# Side-chain changes in an antibody Fv directed at prefoldin subunit 2

A helical surface that mixes leucine and valine with glutamine, glutamate and arginine poses two chemical problems at once: a binder must cover the nonpolar groups without stripping the polar ones of their partners. The site considered here, on prefoldin subunit 2 from Panagrolaimidae, is such a surface. Nothing was measured at the bench, and all structures and outcomes below are computed predictions.

Target sequence: MATDKKKAEKEALKAQEKIVNGFRELREQQQGILAELSTLEGDMRELCGVIKVMKTLPGSRKIIRVAGDVSLESSRADLHRVLLKKLQEKSEEIVGYQKEHSIRILSEDEVADLQKKNQVQLRG

Starting Fv: VH: EVQLVQSGAEVKKPGESLKISCKGSGYNFIVKFMGWVRQMPGKGLEWMGFILPHLDLTNYAPSFQGQVTISADKSISTAYLQWSSLKASDTAMYYCARLKVAAGAGYFDSWGQGTLVTVSS VL: DIQMTQSPSSLSASVGDRVTITCRASQSISNYLAWYQQKPGKAPKLLIYAASSLQSGVPSRFSGSGSGTDFTLTISSLQPEDFATYYCQQYNNQPLTFGQGTKVEIK

Folding the sequences together gives this model.
């Protein structure tokens, strides 16, 4: 009886750790997309500034460079749209994962407390 | 059915603060972008910015960066547009609108009824 | 920023007329173009997305066409309820930008 409860508690803790680790992985993937987005937005602001300055310069010597920078601006706008879509899709995935496993966003202290309570709750 | 319900009309004086709201229902508010659009009296539509509530991720149009704050409270499915110090030139109708991010970024598929903000001495 | 220019700025037409409104982008926006209808005192309503895709619940007399820089909204047979201002909007690049609007008046 006591040995069976201890085994069941250990298996439940492992299952809970898998759920928590799965959530952490999804959050890490989202942070990766956010980092990519932040970098791209910075690059786009810089490129926009360069194009504005180049358009104020006189003469035809700027024509080829401006055309190239506008083409680069277009490809970066394409990537920006892709990253926003991926970010929204990841948010949907995370919220769906939370609903599936009845997870709320927790602090580090709350996670530690839940692990302790999880052992007690599984006995109950 | 998607519904966006905005707070009521406001009459304010220059220098006052203001926070107007937009409550979304009938869809998963947290994971959809919410935009704000200004319409000055007798004028067209201007995009101000948007938020993805799940991440508190905001983007602003350059002319509105630093002029307003966009925020959300996920627990009550509500987005906000906020001024710390109103100007007479802020007199306008303000719409919230859900941004559909599909094959090409965003168009606005659902709109709130609008909040009229009047700023006069 | 991508500028969106609509023409005409206003027009008057009779019920049953075919109405065409144009929208020009300052640079290519592929098909990332939406059309909205706004009646006086009301919020805008989405009509068309992706240049030619009809939003659910929008009457089939509305249609959109175009790609690149030149786009049109067509109302095949104008109805009394179509009295409104129409806006195009590009969503190729941020900032998202709207045309200045086309006011349609019914004679």
């Amino acid at each position: 009886m006591a040995t069976d409860k201890k085994k069941a508690e250990k298996e439940a803790l492992k299952a809970q750790e898998k759920i928590v680790n799965g959530f952490r992985e999804l959050r890490e993937q989202q942070q990766g997309i956010l980092a990519e987005l932040s970098t791209l937005e910075g690059d786009m602001r810089e490129l926009c500034g360069v194009i504005k300055v180049m358009k104020t310069l006189p003469g035809s010597r700027k024509i080829i460079r401006v055309a190239g920078d506008v083409s680069l601006e277009s490809s970066r706008a394409d990537l920006h749209r892709v990253l926003l879509k991926k970010l929204q899709e990841k948010s949907e995935e995370i919220v769906g994962y939370q609903k599936e496993h009845s997870i709320r966003i927790l602090s580090e202290d709350e996670v530690a407390d839940l692990q302790k309570k999880n052992q007690v709750q599984l006995r109950g | 059915e998607v519904q966006l319900v905005q707070s009521g009309a406001e009459v304010k004086k220059p220098g006052e603060s203001l926070k107007i709201s937009c409550k979304g229902s009938g869809y998963n508010f947290i994971v959809k972008f919410m935009g704000w659009v200004r319409q000055m009296p007798g004028k067209g539509l201007e995009w101000m910015g948007f938020i993805l509530p799940h991440l508190d991720l905001t983007n602003y149009a350059p002319s509105f960066q630093g002029q307003v704050t966009i925020s959300a409270d996920k627990s009550i499915s509500t987005a906000y547009l906020q001024w710390s110090s109103l100007k007479a030139s802020d007199t306008a109708m303000y719409y919230c609108a859900r941004l559909k991010v599909a094959a090409g970024a965003g168009y606005f598929d659902s709109w709130g009824q609008g909040t009229l903000v009047t700023v006069s001495s | 920023d991508i500028q969106m220019t609509q023409s005409p700025s206003s027009l008057s037409a009779s019920v049953g007329d075919r109405v065409t409104i144009t929208c020009r982008a300052s640079q290519s926006i592929s098909n990332y173009l939406a059309w909205y209808q706004q009646k006086p005192g009301k919020a805008p309503k989405l009509l068309i997305y992706a240049a030619s895709s009809l939003q659910s619940g929008v009457p089939s007399r509305f249609s959109g066409s175009g790609s690149g820089t030149d786009f049109t909204l067509t109302i095949s047979s104008l109805q009394p309820e179509d009295f409104a201002t129409y806006y195009c909007q590009q969503y190729n690049n941020q900032p998202l930008t709207f045309g200045q609007g086309t006011k349609v008046e019914i004679k």

Numbering runs sequentially along each chain and follows no antibody scheme. In the starting model, heavy-chain CDR-H1 lies against the target between Leu84 and Val95, while CDR-H2 reaches target Gln30, Leu34, Glu41, Leu87 and Ser91. CDR-H3 and the light chain meet target Arg81. Each mutant is made from and compared with the parent sequence, meaning the best design so far, and its changes are kept only if predicted binding improves.

## 1. Heavy-chain L55P and V101P, light-chain Y32F

Together, these changes give a far worse predicted binder. In the parent sequence, heavy-chain Leu55 rests against target Gln30, Leu34 and Leu87, heavy-chain Val101 against target Lys85 and Gln88, and light-chain Tyr32 against target Arg81. The mutant cannot be placed reliably. Proline restricts the backbone and removes an amide hydrogen, so two loops may be distorted, although no single change can be blamed.

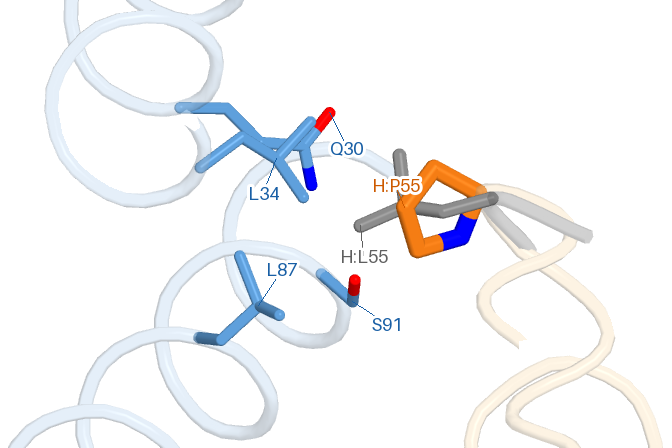
Heavy-chain L55P, laid onto the parent pose near target Gln30, Leu34 and Leu87, with the old side chain gray, the new one orange and target residues blue. Each close-up shows one of several predicted models, with close polar atoms joined by dashes; some don't hold up in repeat predictions, and the text doesn't count them.

## 2. Heavy-chain G104I, light-chain Y32F

This pair sharply lowers predicted affinity. Heavy-chain Gly104 originally grazes target Arg81, on which light-chain Tyr32 also rests, and the mutant has no dependable binding geometry. Added bulk beside the arginine or loss of the tyrosine hydroxyl could be responsible.

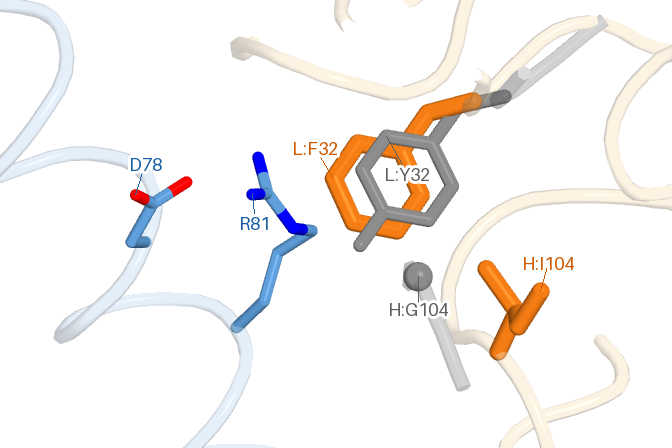
Heavy-chain G104I and light-chain Y32F with target Asp78 and Arg81.

## 3. Heavy-chain K32Y and L57F, light-chain Y32E

The mutant's modelled binding outperforms that of the parent sequence. Where heavy-chain Leu57 reached only target Leu34, Phe57 covers Leu34, Leu37, Leu84 and Leu87, a nonpolar patch that plausibly suits a broad ring. Light-chain Glu32 replaces tyrosine packing with a salt bridge to target Arg81. Heavy-chain Tyr32 gives up the lysine's salt bridge to target Glu92 and only brushes Gln88.

Elsewhere, heavy-chain Val31 gains a backbone hydrogen bond to target Gln88, heavy-chain Phe50 meets target Leu84, and light-chain Asn93 meets target Ala77, while light-chain Gln94 leaves target His80. The contributions cannot be separated, and all three changes are carried forward.

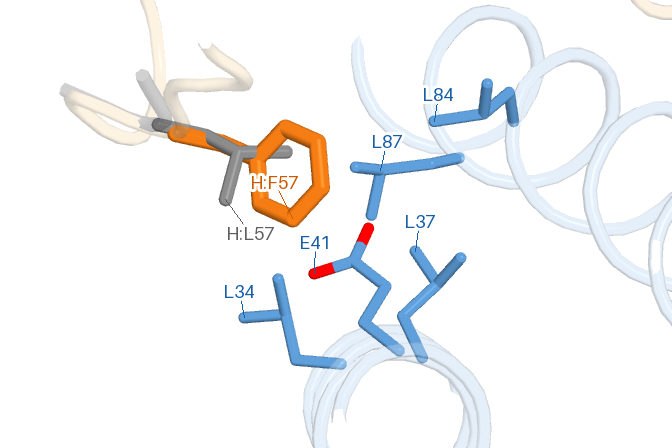
Heavy-chain L57F with target Leu34, Leu37, Glu41, Leu84 and Leu87.

## 4. Heavy-chain L52F and L55I

According to the prediction, this mutant binds far worse than the parent sequence. Both original leucines touch target Leu87, and heavy-chain Leu55 also contacts target Gln30 and Leu34. No trustworthy pose emerges. Because both replacements are nonpolar, the result suggests that shape matters here as well as hydrophobicity.

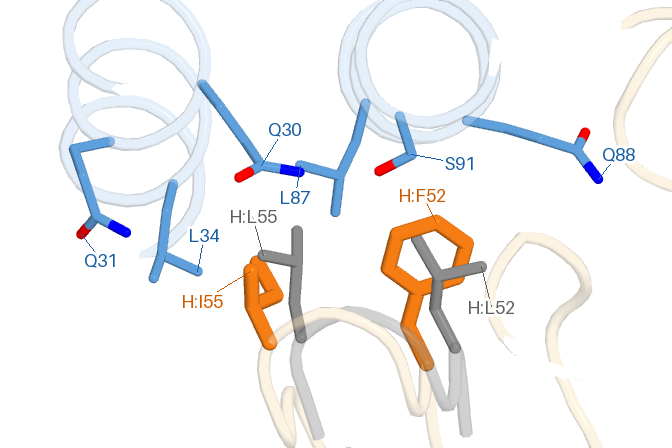
Heavy-chain L55I and L52F with target Gln30, Leu34, Leu87 and Ser91.

## 5. Heavy-chain H54L and G104D, light-chain N92H

Affinity is expected to sink far below that of the parent sequence. Heavy-chain His54 hydrogen bonds to target Ser91 and lies against Ile94 and Val95; a leucine side chain cannot supply that bond. Heavy-chain Gly104 skims the target around Arg81, to which light-chain Asn92 makes a backbone hydrogen bond. The new contacts are too uncertain to assign the loss.

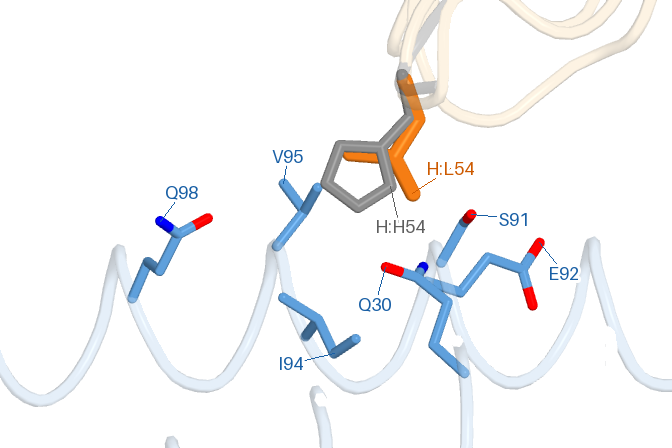
Heavy-chain H54L, laid onto the parent pose near target Gln30, Ser91, Ile94 and Val95.

## 6. Light-chain N93D

The computed change in binding is a large decrease. Light-chain Asn93 sits against target Ala77, whereas the aspartate mutant finds no well-defined position. The two side chains are nearly the same size, so the likely cause is the added negative charge or the lost amide donor.

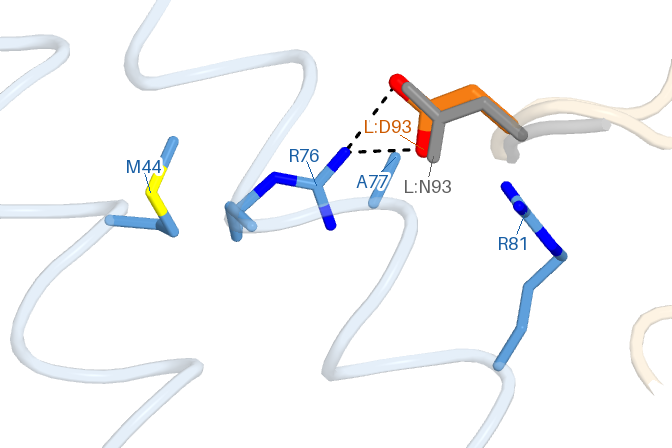
Light-chain N93D with target Met44, Arg76, Ala77 and Arg81.

## 7. Heavy-chain N59L and A103E

These changes make a much poorer binder in the model. Heavy-chain Leu59 still touches target Glu41 but loses the asparagine's hydrogen bond, which may leave the carboxylate partly covered and unpaired. Heavy-chain Ala103 lightly touched target Arg81, yet Glu103 forms no stable contact despite its complementary charge.

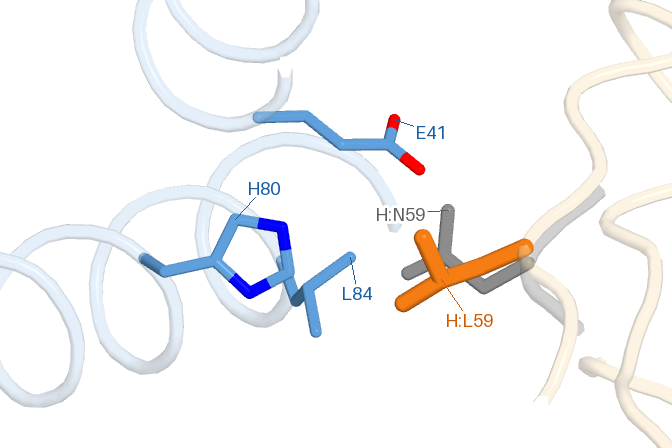
Heavy-chain N59L with target Glu41, His80 and Leu84.

## 8. Heavy-chain I30L and G104N, light-chain N93L

This combination lowers predicted affinity. Heavy-chain Leu30 settles onto target Val95, which isoleucine only grazed, and light-chain Leu93 adds target Glu73 to the existing Ala77 contact. Heavy-chain Asn104 keeps a faint contact with target Arg81 but loses glycine's marginal ones with Val82, Leu84 and Lys85. The contacts do not readily explain the decline.

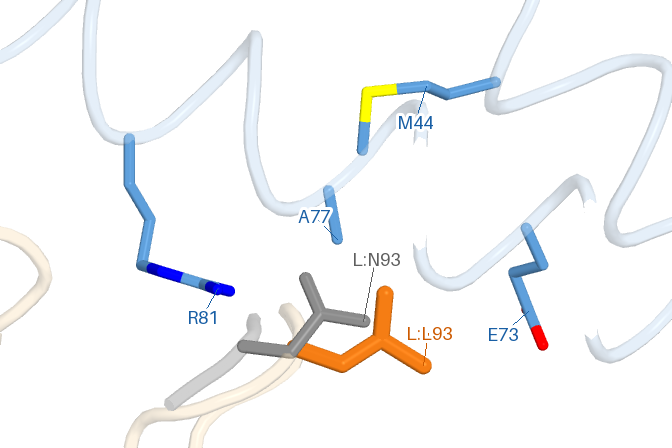
Light-chain N93L with target Met44, Glu73, Ala77 and Arg81.

## 9. Heavy-chain I30K, V31L and L55E

In predicted binding, the mutant greatly underperforms the parent sequence. Heavy-chain Ile30 originally lies at the edge of target Val95, while heavy-chain Val31 fits against target Ser91, Glu92 and Val95. Glutamate at heavy-chain position 55 would bring a charge to the leucine's place beside target Leu34 and Leu87. That is a plausible penalty, but no reliable pose confirms it.

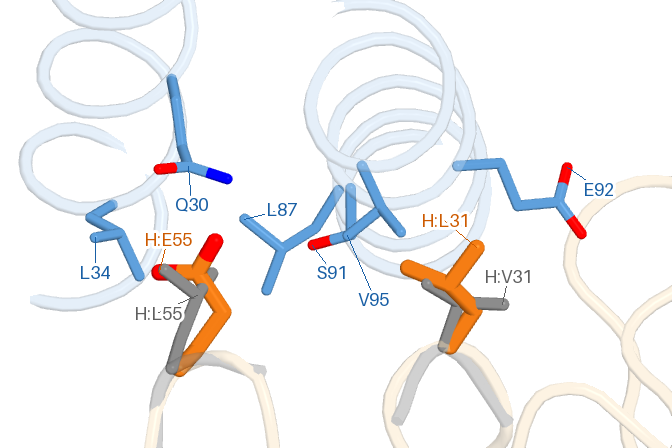
Heavy-chain L55E and V31L, laid onto the parent pose near target Leu34, Leu87, Ser91 and Val95.

## 10. Light-chain E32M

The prediction has this mutant binding better than the parent sequence. The salt bridge from light-chain Glu32 to target Arg81 disappears, and Met32 makes only glancing contact with that residue, so the contacts alone do not account for the gain. One possibility is that the ion pair does not repay the cost of taking glutamate out of water. E32M is carried forward.

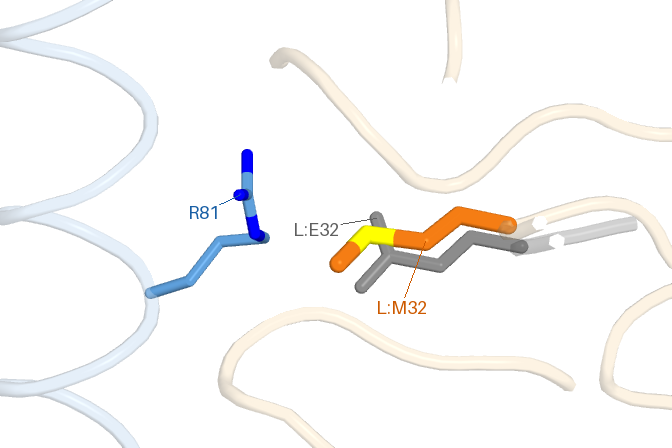
Light-chain E32M with target Arg81.

## 11. Heavy-chain V31Y, A103E and G104S

Predicted affinity falls far below that of the parent sequence. Before the changes, heavy-chain Val31 and Ala103 make backbone hydrogen bonds to target Gln88 and Arg81, respectively, and heavy-chain Gly104 brushes target Arg81, Val82 and Lys85. The mutant's placement is uncertain. Tyrosine may be too large for valine's position against the helix, or the CDR-H3 changes may unsettle that loop.

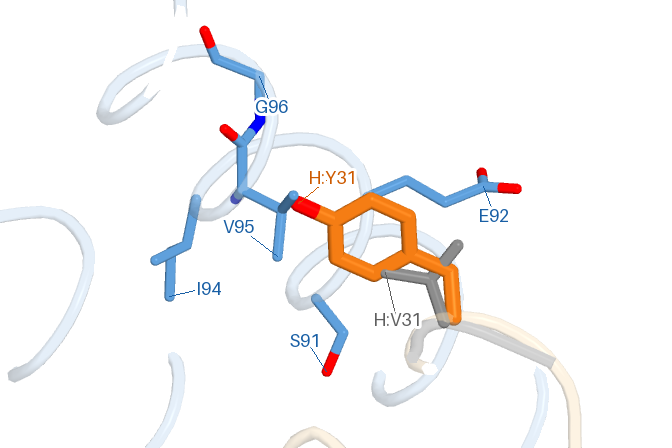
Heavy-chain V31Y, laid onto the parent pose near target Ser91, Glu92, Ile94 and Val95.

## 12. Heavy-chain Y32R and L55Y

The modelled effect on binding is a steep decrease. Heavy-chain Tyr32 had only slight contact with target Gln88, whereas heavy-chain Leu55 lay against target Gln30, Leu34 and Leu87. Neither replacement holds a consistent contact. Heavy-chain Val31 also loses its bond to target Gln88, and heavy-chain His54 leaves target Val95, suggesting disruption well beyond the changed residues.

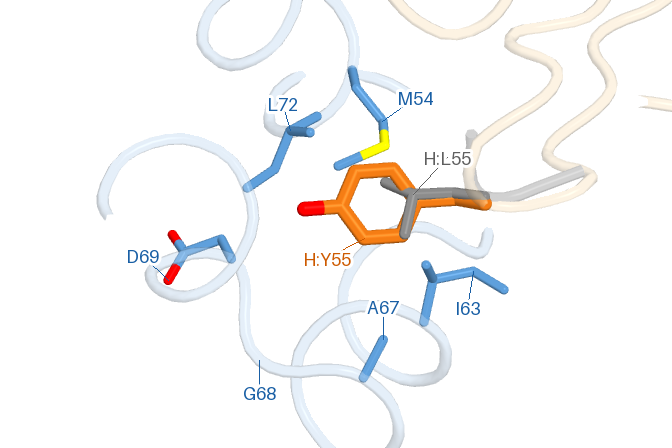
Heavy-chain L55Y, with the parent binder laid onto the new pose near target Met54, Ile63, Ala67 and Leu72.

## 13. Heavy-chain V31W, F33R and L52I

The result is a far weaker predicted binder. All three original residues line one target helix: heavy-chain Val31 at target Ser91, Glu92 and Val95, heavy-chain Phe33 at target Leu84 and Gln88, and heavy-chain Leu52 at target Leu87. The mutant yields no convincing arrangement, perhaps because this row cannot absorb new bulk, charge and branching together.

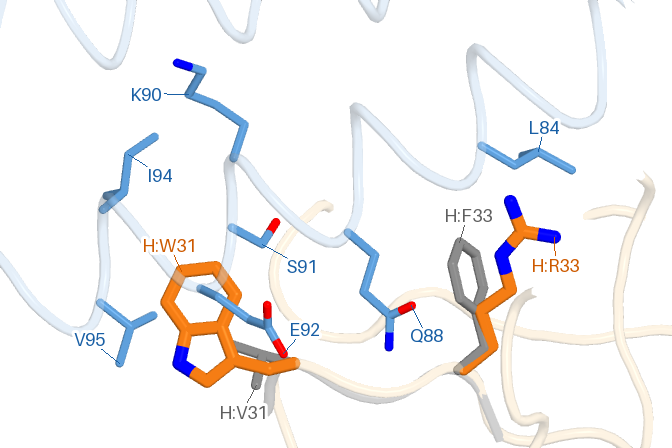
Heavy-chain V31W and F33R, laid onto the parent pose near target Leu84, Gln88, Ser91 and Val95.

## 14. Heavy-chain V31L, F33Y and L52Q

These changes greatly reduce computed affinity. They affect the same contacts, from target Leu84 to Val95, and again leave the pose unresolved. Heavy-chain Gln52 and Tyr33 would introduce polar groups near target Leu87 and Leu84, while heavy-chain Leu31 needs more room than valine. Any of these could contribute.

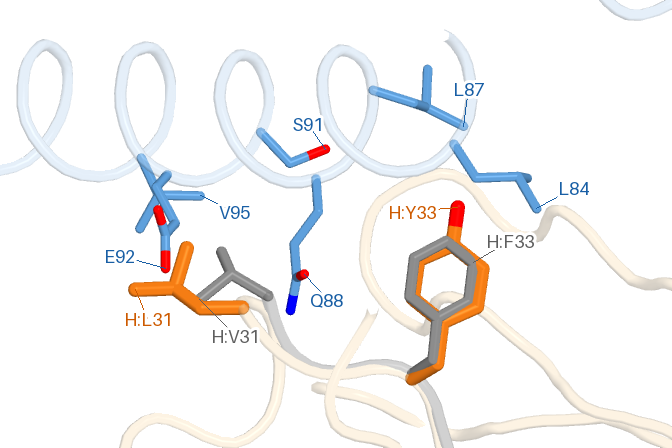
Heavy-chain V31L and F33Y, laid onto the parent pose near target Leu84, Leu87, Gln88 and Val95.

## 15. Heavy-chain H54L and G104Q

The mutant's predicted binding trails that of the parent sequence by a wide margin. The Fv adopts a different pose, in which heavy-chain Leu54 and Gln104 merely graze target Leu47 and Val53, respectively. Histidine's hydrogen bond to target Ser91 and its neighbouring packing are gone, as are glycine's light contacts around target Arg81. Both mutants containing H54L fare poorly, which hints at an anchoring role for histidine, but neither isolates it.

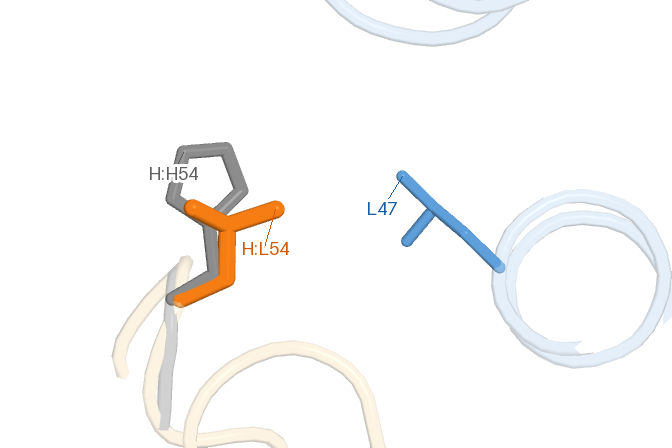
Heavy-chain H54L, with the parent binder laid onto the new pose near target Leu47.

## 16. Heavy-chain Y32F and L52Y

According to the model, this mutant binds much worse than the parent sequence. Heavy-chain Phe32 brushes target Gln88 as tyrosine did. Heavy-chain Tyr52 retains target Leu87 and adds a hydrogen bond to Ser91, and heavy-chain Phe57 gains target Glu41. However, heavy-chain Val31, Phe33 and Phe50 lose their packing against target Val95, Gln88 and Leu84, respectively. The larger residue at position 52 may prop its neighbours away from the helix.

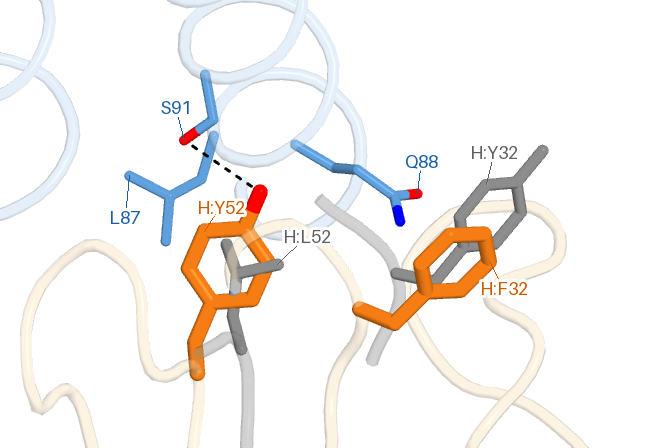
Heavy-chain L52Y and Y32F with target Leu87, Gln88 and Ser91.

## 17. Heavy-chain G104N, light-chain Y91E

Affinity is expected to rise above that of the parent sequence. Heavy-chain Asn104 has no persistent target contact, where glycine had faint ones, and light-chain Glu91 only grazes target Arg81, like the tyrosine before it. Meanwhile, heavy-chain Val101 moves from target Lys85 and Gln88 to Arg81 and Leu84. The benefit may therefore be indirect, through repositioning of CDR-H3 or a negative charge near the arginine. Neither change is tested alone, and both are kept.

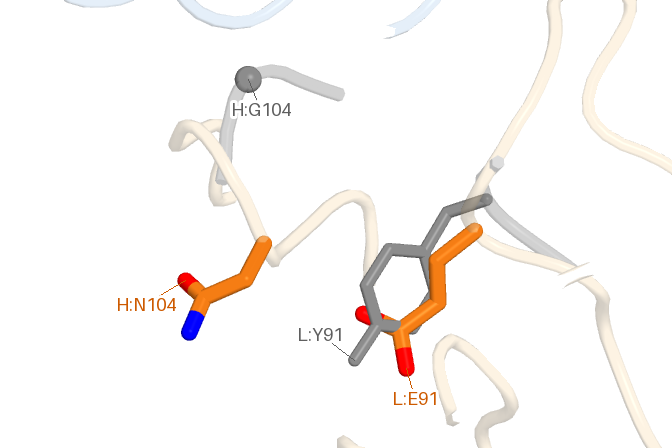
Heavy-chain G104N and light-chain Y91E, with the parent binder laid onto the new pose and no target residue near enough to draw.

## The resulting design and the preferences of the site

Mutant 17 is the best design overall and is predicted to bind far better than the starting Fv. It carries heavy-chain K32Y, L57F and G104N with light-chain Y32M and Y91E.

Final Fv: VH: EVQLVQSGAEVKKPGESLKISCKGSGYNFIVYFMGWVRQMPGKGLEWMGFILPHLDFTNYAPSFQGQVTISADKSISTAYLQWSSLKASDTAMYYCARLKVAANAGYFDSWGQGTLVTVSS VL: DIQMTQSPSSLSASVGDRVTITCRASQSISNMLAWYQQKPGKAPKLLIYAASSLQSGVPSRFSGSGSGTDFTLTISSLQPEDFATYYCQQENNQPLTFGQGTKVEIK

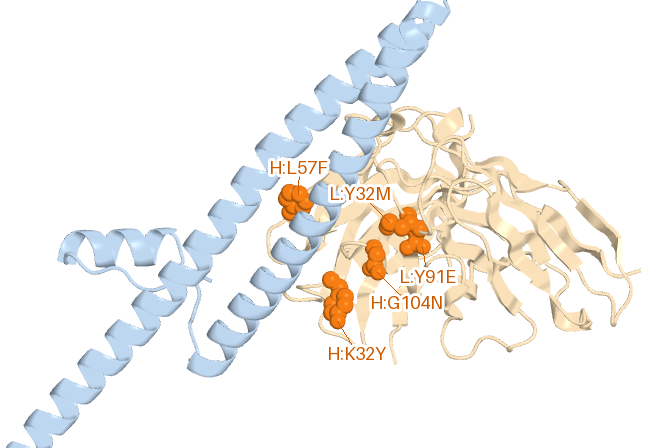
The final complex, with the target pale blue, the binder pale orange and side chains that differ from the start as orange spheres.

The predictions favor a closely fitted nonpolar core over target Leu34, Leu37, Leu84 and Leu87, supplied by phenylalanines at heavy-chain positions 33, 50 and 57 and leucines at 52 and 55. Around it, they favor compact heavy-chain Val31 against target Ser91, Glu92 and Val95, and hydrogen-bonding side chains at heavy-chain His54, for target Gln30 and Ser91, and heavy-chain Asn59, for target Glu41.

Target Arg81 is held by backbone hydrogen bonds from heavy-chain Ala103 and light-chain Asn92, with packing from heavy-chain Val101 and light-chain Met32. The two single-change comparisons both favor neutral residues: methionine over glutamate at light-chain position 32, and asparagine over aspartate at light-chain position 93. Glutamate is nevertheless accepted at light-chain position 91.

With less certainty, since the changes come in groups, the predictions argue against enlarging heavy-chain Val31, reshaping or adding polarity to the core leucines, and replacing the hydrogen-bonding side chains with leucine. They also give little reason to pursue an extra hydrogen bond at the expense of the surrounding packing.